The surface this binder covers on NorR, the anaerobic nitric oxide reductase transcription regulator of Vibrio ishigakensis, is mostly helical, with leucines, valines and phenylalanines set among polar and charged side chains. A 71-residue minibinder lays two helices across it. Every structure and binding effect described here is computed, not measured.

Target: MTEGFVLDAQSPVESSGLGLDSFKSLSLKDAVEQFQSQLIQEAYNENQQNLSATAKQLGVNAGNLHRLMKRLSLK

Starting binder: SNLSPKVRAIRRKLKYLRSAKKALKKAGNPEDADLLAQVKEAIKMGKSYVRAKLAAAGAEEEEEEEEEEED

Co-folded model of the target and the binder:
């Protein structure tokens, strides 16, 4: 019951999944991809899975977002 | 406003990517051209996301410095 999706039941120490520390240990290419994936997932859910609204929130056109999601395997 | 910790983490990552962008531009290696473009795109996406989240959370009174973008 303690497995979270995202640091769920644990104290909010975030030491085991601290995004920034793990983020800095990635190659820059991997860091960029992780960052873009995180942004897209958050915006996608917030915009009711509407691609156009997601693109608008992220400041990119929908075609570019679609290509990026495919490259990041987010479908 | 319940996602403030996530937004703060994104802002810290954004700052890191801005530093990386500066380093890539200073190095000027042609092999990094595609990477530099990806970093620039990621920064733009991050700035747009954070701005929207702060406005939605009613934190717009904490208006940060105006960004005079170069083109």
């Amino acid at each position: 019951m303690t497995e979270g999706f995202v640091l769920d039941a644990q104290s909010p120490v975030e030491s085991s999944g601290l995004g920034l520390d793990s983020f800095k240990s990635l190659s820059l290419k991997d860091a960029v991809e992780q960052f873009q994936s995180q942004l897209i997932q958050e915006a996608y859910n917030e915009n009711q899975q509407n691609l156009s609204a997601t693109a608008k929130q992220l400041g990119v056109n929908a075609g570019n977002l679609h290509r990026l999601m495919k490259r990041l395997s987010l479908k | 406003s319940n996602l403030s910790p996530k937004v703060r983490a994104i802002r810290r990552k954004l700052k890191y990517l801005r530093s990386a962008k500066k380093a890539l531009k200073k190095a000027g290696n042609p092999e990094d051209a595609d990477l530099l473009a990806q970093v620039k795109e990621a920064i733009k996406m991050g700035k747009s996301y954070v701005r929207a989240k702060l406005a939605a959370a009613g934190a717009e009174e904490e208006e940060e410095e105006e960004e005079e973008e170069e083109d």

Each step edits the reference, meaning the best design so far, and only an improvement is carried forward. Edits always refer to binder positions.

What happens when the starting binder takes Y16E, K44N and G46I? The combination is predicted to be harmful. Tyr16 lies against the target's Phe23 and Lys24, whereas glutamate finds no lasting partner. Asn44 gives up lysine's hydrogen bond to the backbone of target Gly59. Ile46 reaches target Phe35, apparently too little compensation.

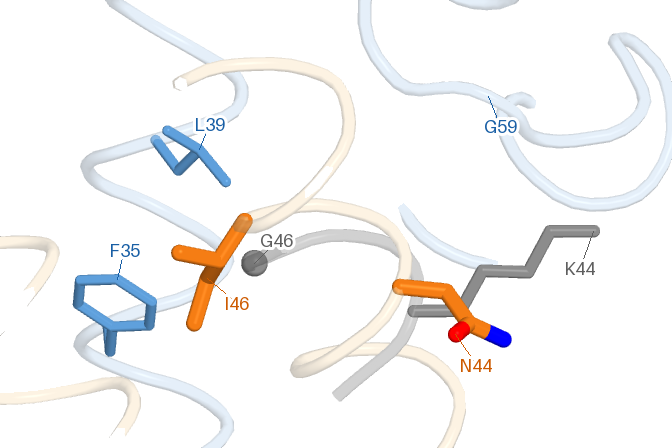
G46I and K44N near Phe35, Leu39 and Gly59, with old side chains gray, new ones orange and target residues blue. The close-ups each come from a single predicted structure, whose polar contacts are dashed; the text counts only contacts that most of the models share.

Do L24M and E41G make a difference? They are predicted to be neutral. Methionine takes over leucine's hydrophobic contact with target Leu28, and position 41 only grazes target Gln36 either way.

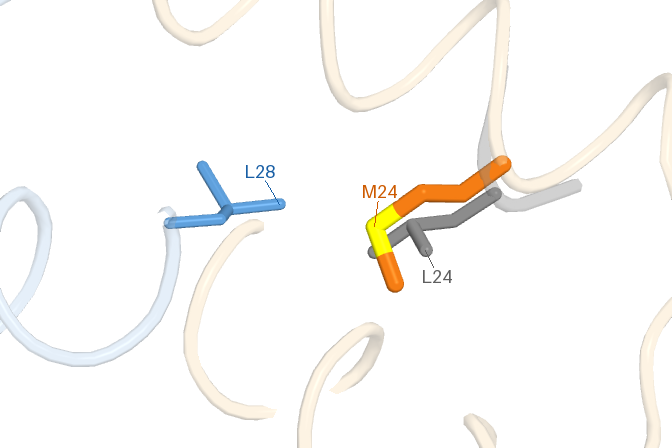
L24M beside target Leu28.

How about K13R, Q38R and E41Q? This set is predicted to be harmless, with no gain. Arg13 keeps lysine's contacts with target Phe23 and Phe35 and its hydrogen bond to target Gln38. Gln41 adds a hydrogen bond to target Gln36, but Arg38 brings positive charge near target Arg71, so the effects may cancel.

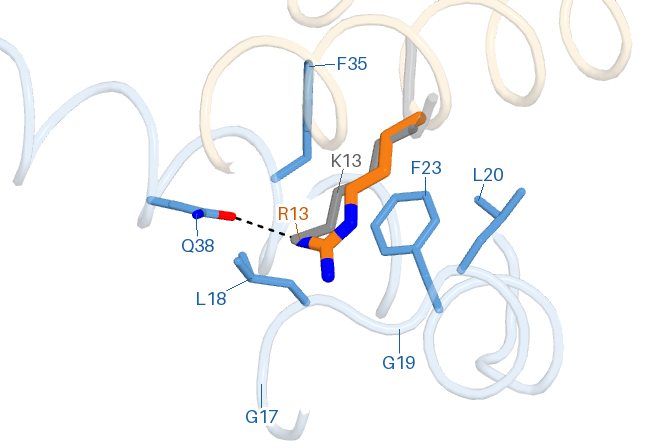
K13R among target Leu20, Phe23, Phe35 and Gln38.

What do R12A, Q38D and K44R bring? Their net effect is predicted to be neutral. Even a short alanine at 12 still meets target Leu20. Asp38 forms a salt bridge with target Lys29, perhaps balancing the hydrogen bond to target Gly59 that position 44 loses.

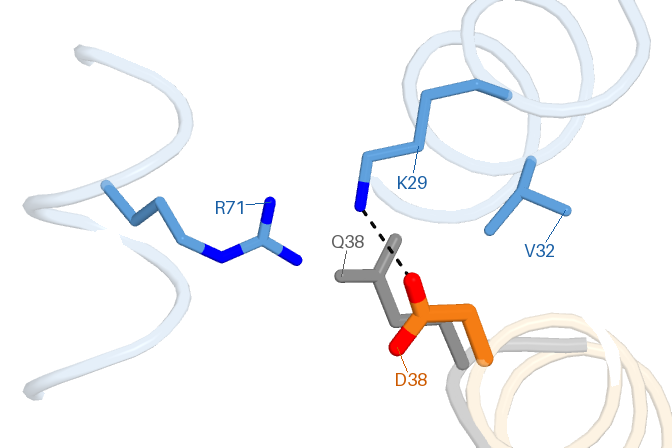
Q38D with target Lys29, Val32 and Arg71.

Where do V39L, E41L and A52E lead? This step is predicted to be beneficial, and all three edits enter the reference. Glu52 rests against target Gln57 and hydrogen-bonds to it, where alanine hardly reached, despite the like charge of target Glu46 nearby. The binder's Ser48 gains hydrogen bonds to the target backbone at Gln57 and Gly59. Its new Leu39 keeps target Val32 but loses Leu28, while Leu41 brushes the target's hydrophobic Val60 and Leu68. The second helix may sit better overall, though no single edit can be credited.

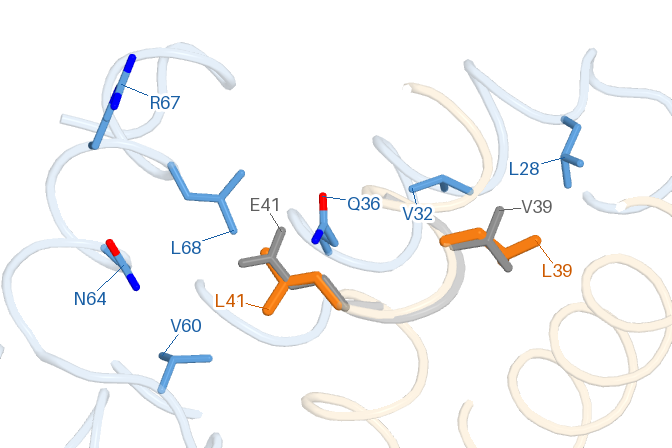
V39L and E41L near target Leu28, Val32, Gln36, Val60 and Leu68.

How does this reference respond to G46N and K53I? The pair is predicted to be deleterious. Isoleucine cannot maintain Lys53's salt bridge to target Glu46, although the binder's Lys6 picks up that partner. Asn46 makes only faint contact, and binder Ile10 loses target Phe35 and Leu39, suggesting that a side chain in place of glycine disturbs the fit.

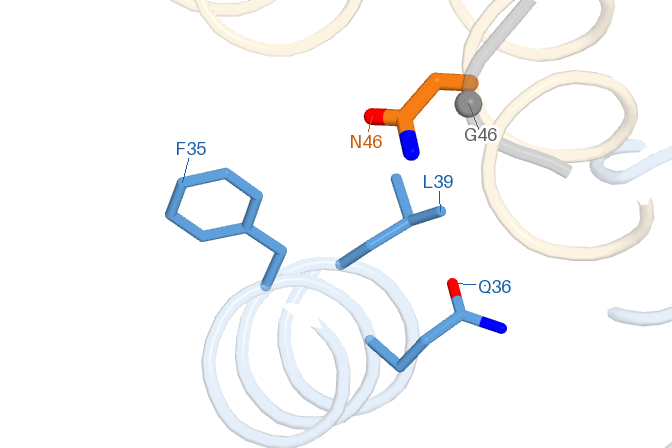
G46N beside target Phe35, Gln36 and Leu39.

What follows from L14T and S48G? Together they are predicted to be harmful. The smaller threonine retains little of Leu14's contact with target Phe35. Glycine lacks Ser48's hydroxyl, losing the hydrogen bonds to the target backbone, and it scarcely meets target Leu58. Thinning both helices' contacts at once is a plausible cause.

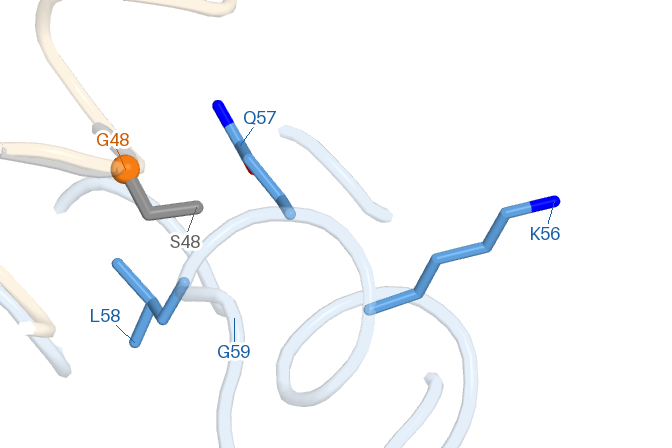
S48G alongside target Gln57, Leu58 and Gly59.

And R12H with A42K? This step is predicted to be strongly deleterious. His12 actually makes closer contact with target Leu20. Lys42, however, replaces a small residue facing target Gln36 with a long, charged one that also meets the hydrophobic Val32. The binder's Met45 loses target Gln36, so crowding and a poorly accommodated charge are likely suspects.

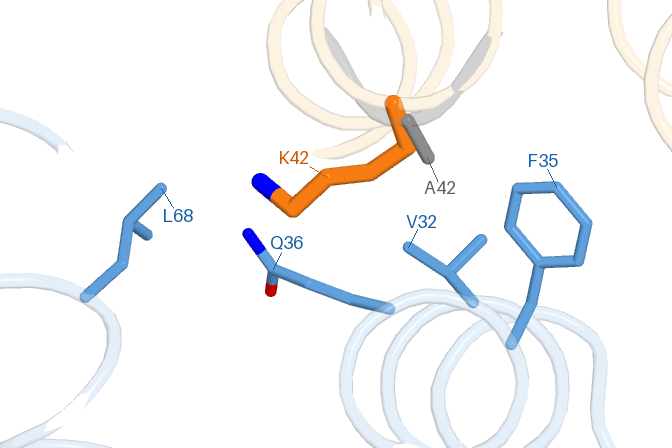
A42K among target Val32, Phe35, Gln36 and Leu68.

Do K13V, Y16W and L41Q change the picture? They are predicted to be harmful. Tryptophan keeps tyrosine's partners and adds target Leu20 and Ala31, while position 41 stays marginal. Val13 still meets the target's phenylalanines but cannot replace lysine's hydrogen bonds to target Gln38 and the Leu18 backbone. Those polar links may matter more than the added surface.

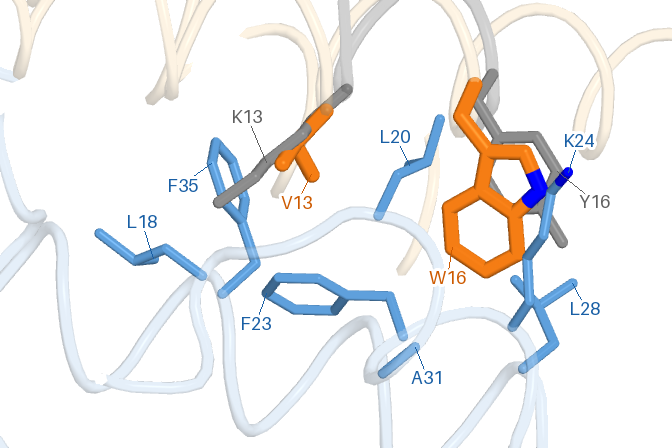
K13V and Y16W near target Leu18, Leu20, Phe23, Lys24, Ala31 and Phe35.

What if two lysines become arginines, through K13R and K44R? The swap is predicted to be harmless. Both positions stay long and positive, preserving hydrogen bonds to target Gln38 and Gly59 respectively, although the bond to the target's Leu18 backbone disappears.

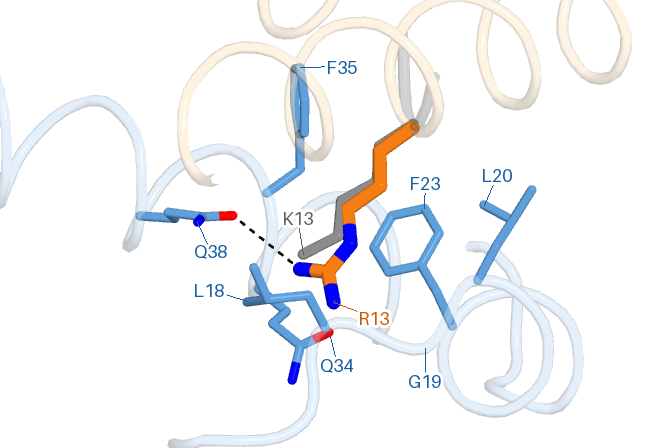
K13R with target Leu18, Phe23, Phe35 and Gln38.

How do A20Q and L41V fare? The result is predicted to be neutral. Glutamine touches target Leu28 as alanine does, and shortening Leu41 sacrifices only a glancing contact with target Leu68.

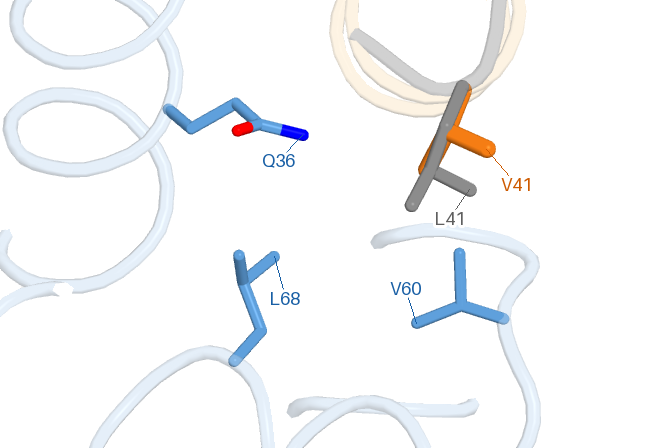
L41V near target Gln36, Val60 and Leu68.

What comes of L14Q and L17M? These edits are predicted to be neutral too. Gln14 largely withdraws from target Phe35, and binder Ser48 loses its bonds to the target backbone. The flexible Met17 may compensate, keeping target Phe23 and Phe35 while extending to Ala31 and Val32.

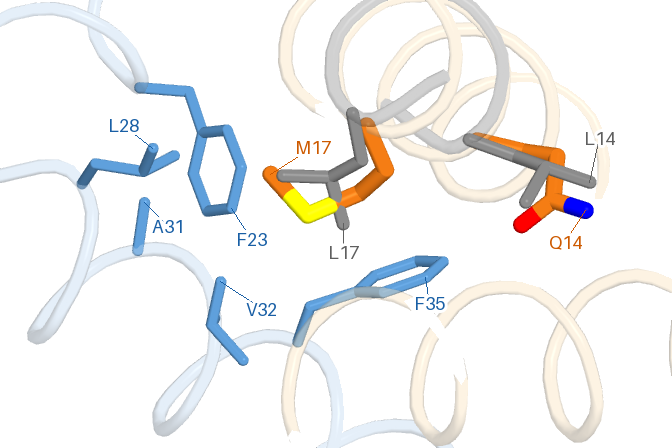
L17M and L14Q around target Phe23, Ala31, Val32 and Phe35.

Does pairing L41V with E52I matter? The pairing is predicted to be harmless. Val41 remains peripheral, and Ile52 still leans on target Gln57. Removing glutamate costs a hydrogen bond but also takes a negative charge away from target Glu46, possibly an even trade.

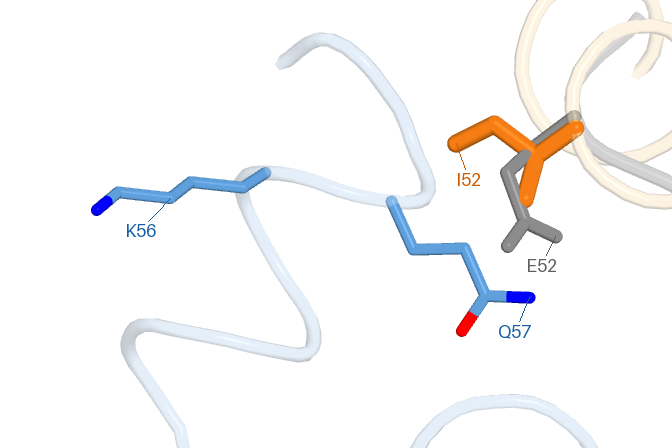
E52I next to target Lys56 and Gln57.

What is the effect of Y16V and A42L? It is predicted to be deleterious. Valine falls short of tyrosine's partners, target Phe23 and Lys24. Leu42 adds contact with target Val32 and Phe35, yet the binder's Ile10, Lys13 and Leu14 all lose hydrophobic contacts, as though the first helix were being displaced.

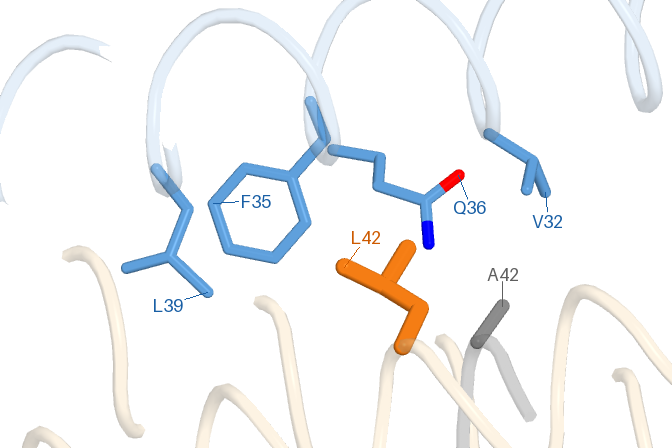
A42L facing target Val32, Phe35, Gln36 and Leu39.

What about S48N together with K53I? This combination is predicted to be neutral. Asn48 lacks serine's hydrogen bonds but sits against target Leu58 and Gly59. As position 53 lets go of target Glu46, binder Lys6 again takes over the salt bridge. That hints that G46N was the larger problem in the earlier K53I step.

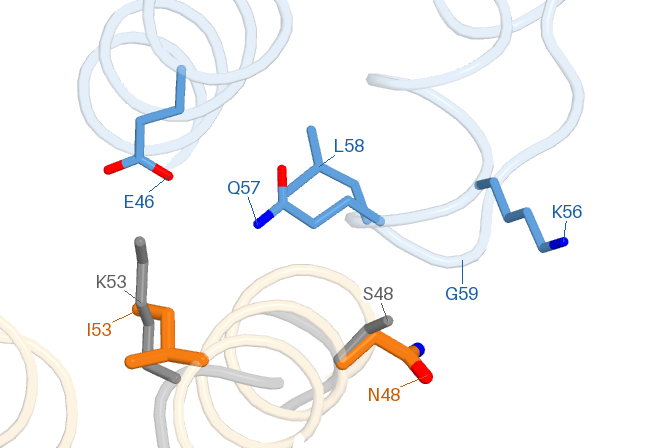
S48N and K53I with target Glu46, Gln57, Leu58 and Gly59.

How does the binder take K13R, Q38Y and M45K? The trio is predicted to be very harmful. Met45 nestles among the target's Gln36, Ile40, Leu58, Val60 and Leu68, of which lysine retains only Val60. Tyr38 makes firmer contact with target Lys29 and Val32, and K13R has appeared in neutral steps, so putting a charge into this largely hydrophobic pocket is the likeliest cause.

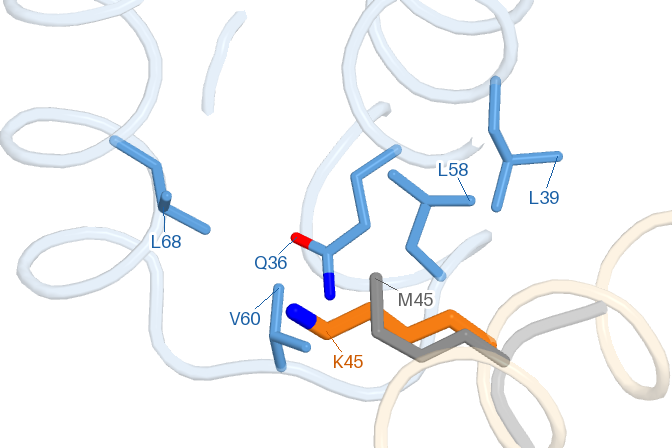
M45K near target Gln36, Leu58, Val60 and Leu68, with the old binder overlaid on the new pose.

Where do L35S, G46I and Y49R leave the design? They are predicted to be severely deleterious. Tyr49 spreads across target Leu39, Glu42, Ala43, Gln57 and Leu58 and hydrogen-bonds to Glu46, whereas arginine offers only a salt bridge to that glutamate. Ser35 surrenders most of leucine's contact with target Leu28 and Lys29. Ile46 meets target Leu39, but binder Ile10 loses it. So much lost packing probably explains the drop.

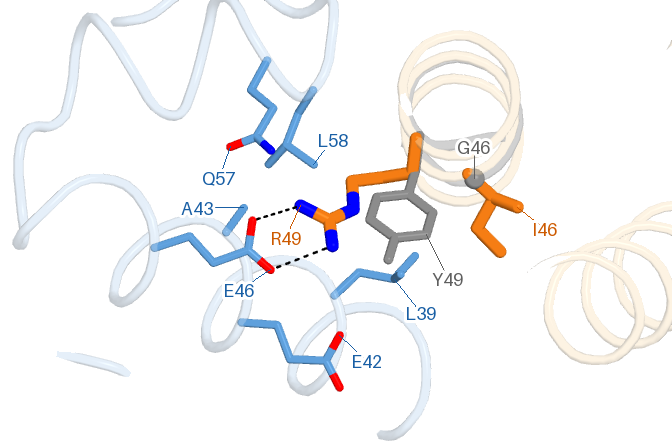
Y49R and G46I among target Leu39, Glu42, Ala43, Glu46, Gln57 and Leu58.

What do L35D, Q38W and A42Q do? This step is predicted to be harmful. Asp35 keeps leucine's partners, Trp38 settles against target Val32, Gln36, Leu68 and Arg71, and Gln42 adds target Val32 and Phe35. Those contacts alone do not explain the result. As with A42K, though, binder Met45 loses target Gln36, which may again reflect crowding.

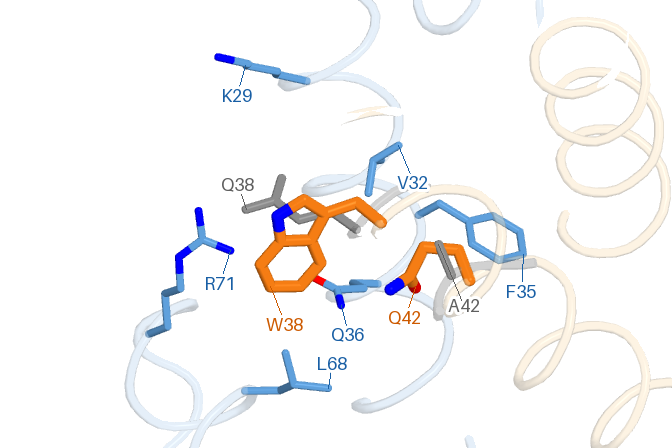
A42Q and Q38W near target Val32, Phe35, Gln36, Leu68 and Arg71.

How do K6T and A9M play out? They are predicted to be helpful, and both join the reference. Ala9 has no stable partner, while the longer methionine reaches Leu20 in a target loop. Thr6 stays against target Glu42 without lysine's salt bridge. The new hydrophobic contact is a plausible source of the gain, but neither edit is tested alone.

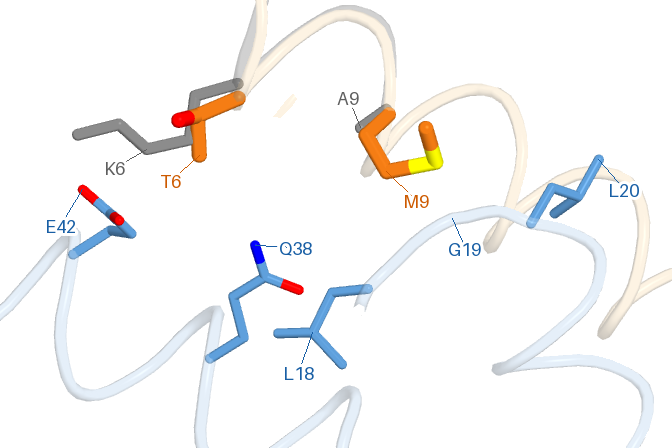
K6T and A9M with target Leu20, Gln38 and Glu42.

The best design overall thus carries K6T, A9M, V39L, E41L and A52E. It is predicted to bind better than the start, with a confidently modelled interface.

Final binder: SNLSPTVRMIRRKLKYLRSAKKALKKAGNPEDADLLAQLKLAIKMGKSYVREKLAAAGAEEEEEEEEEEED

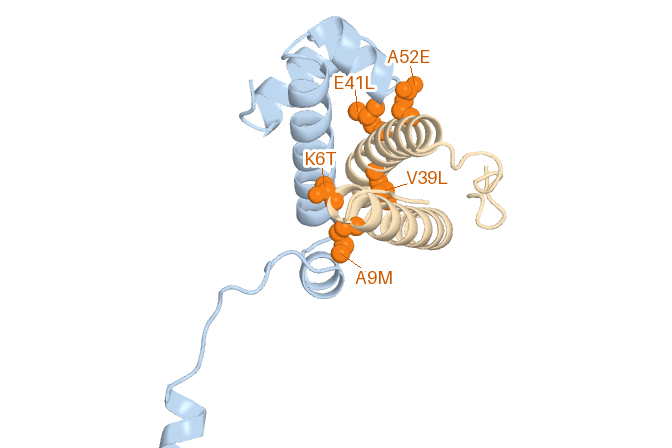
The final complex, with the target pale blue, the binder pale orange and side chains that differ from the start as orange spheres.

What does this target want from a binder? The predictions favor a hydrophobic core, although the position-by-position lessons are inferred from grouped edits. On the binder's second helix, Met45 fills the pocket around target Ile40, Leu58, Val60 and Leu68, and Tyr49 combines a broad ring with a hydrogen bond to target Glu46. On the first, Ile10, Leu14, Tyr16 and Leu17 cover the patch around target Phe23 and Phe35, and Met9 extends that coverage to target Leu20.

Around this core, the predictions favor a long hydrogen-bond donor, lysine or arginine, at binder position 13, a small polar side chain at 48, and a residue at 52 long enough to reach target Gln57. Binder positions 20, 24 and 41 appear more forgiving.

The predictions argue against charged replacements for Met45 or Tyr49, against losing the ring at 16, and against enlarging Ala42 or Gly46. Every step that puts a bigger residue at either of those small positions is predicted to bind worse, even when the new side chain touches more of the target.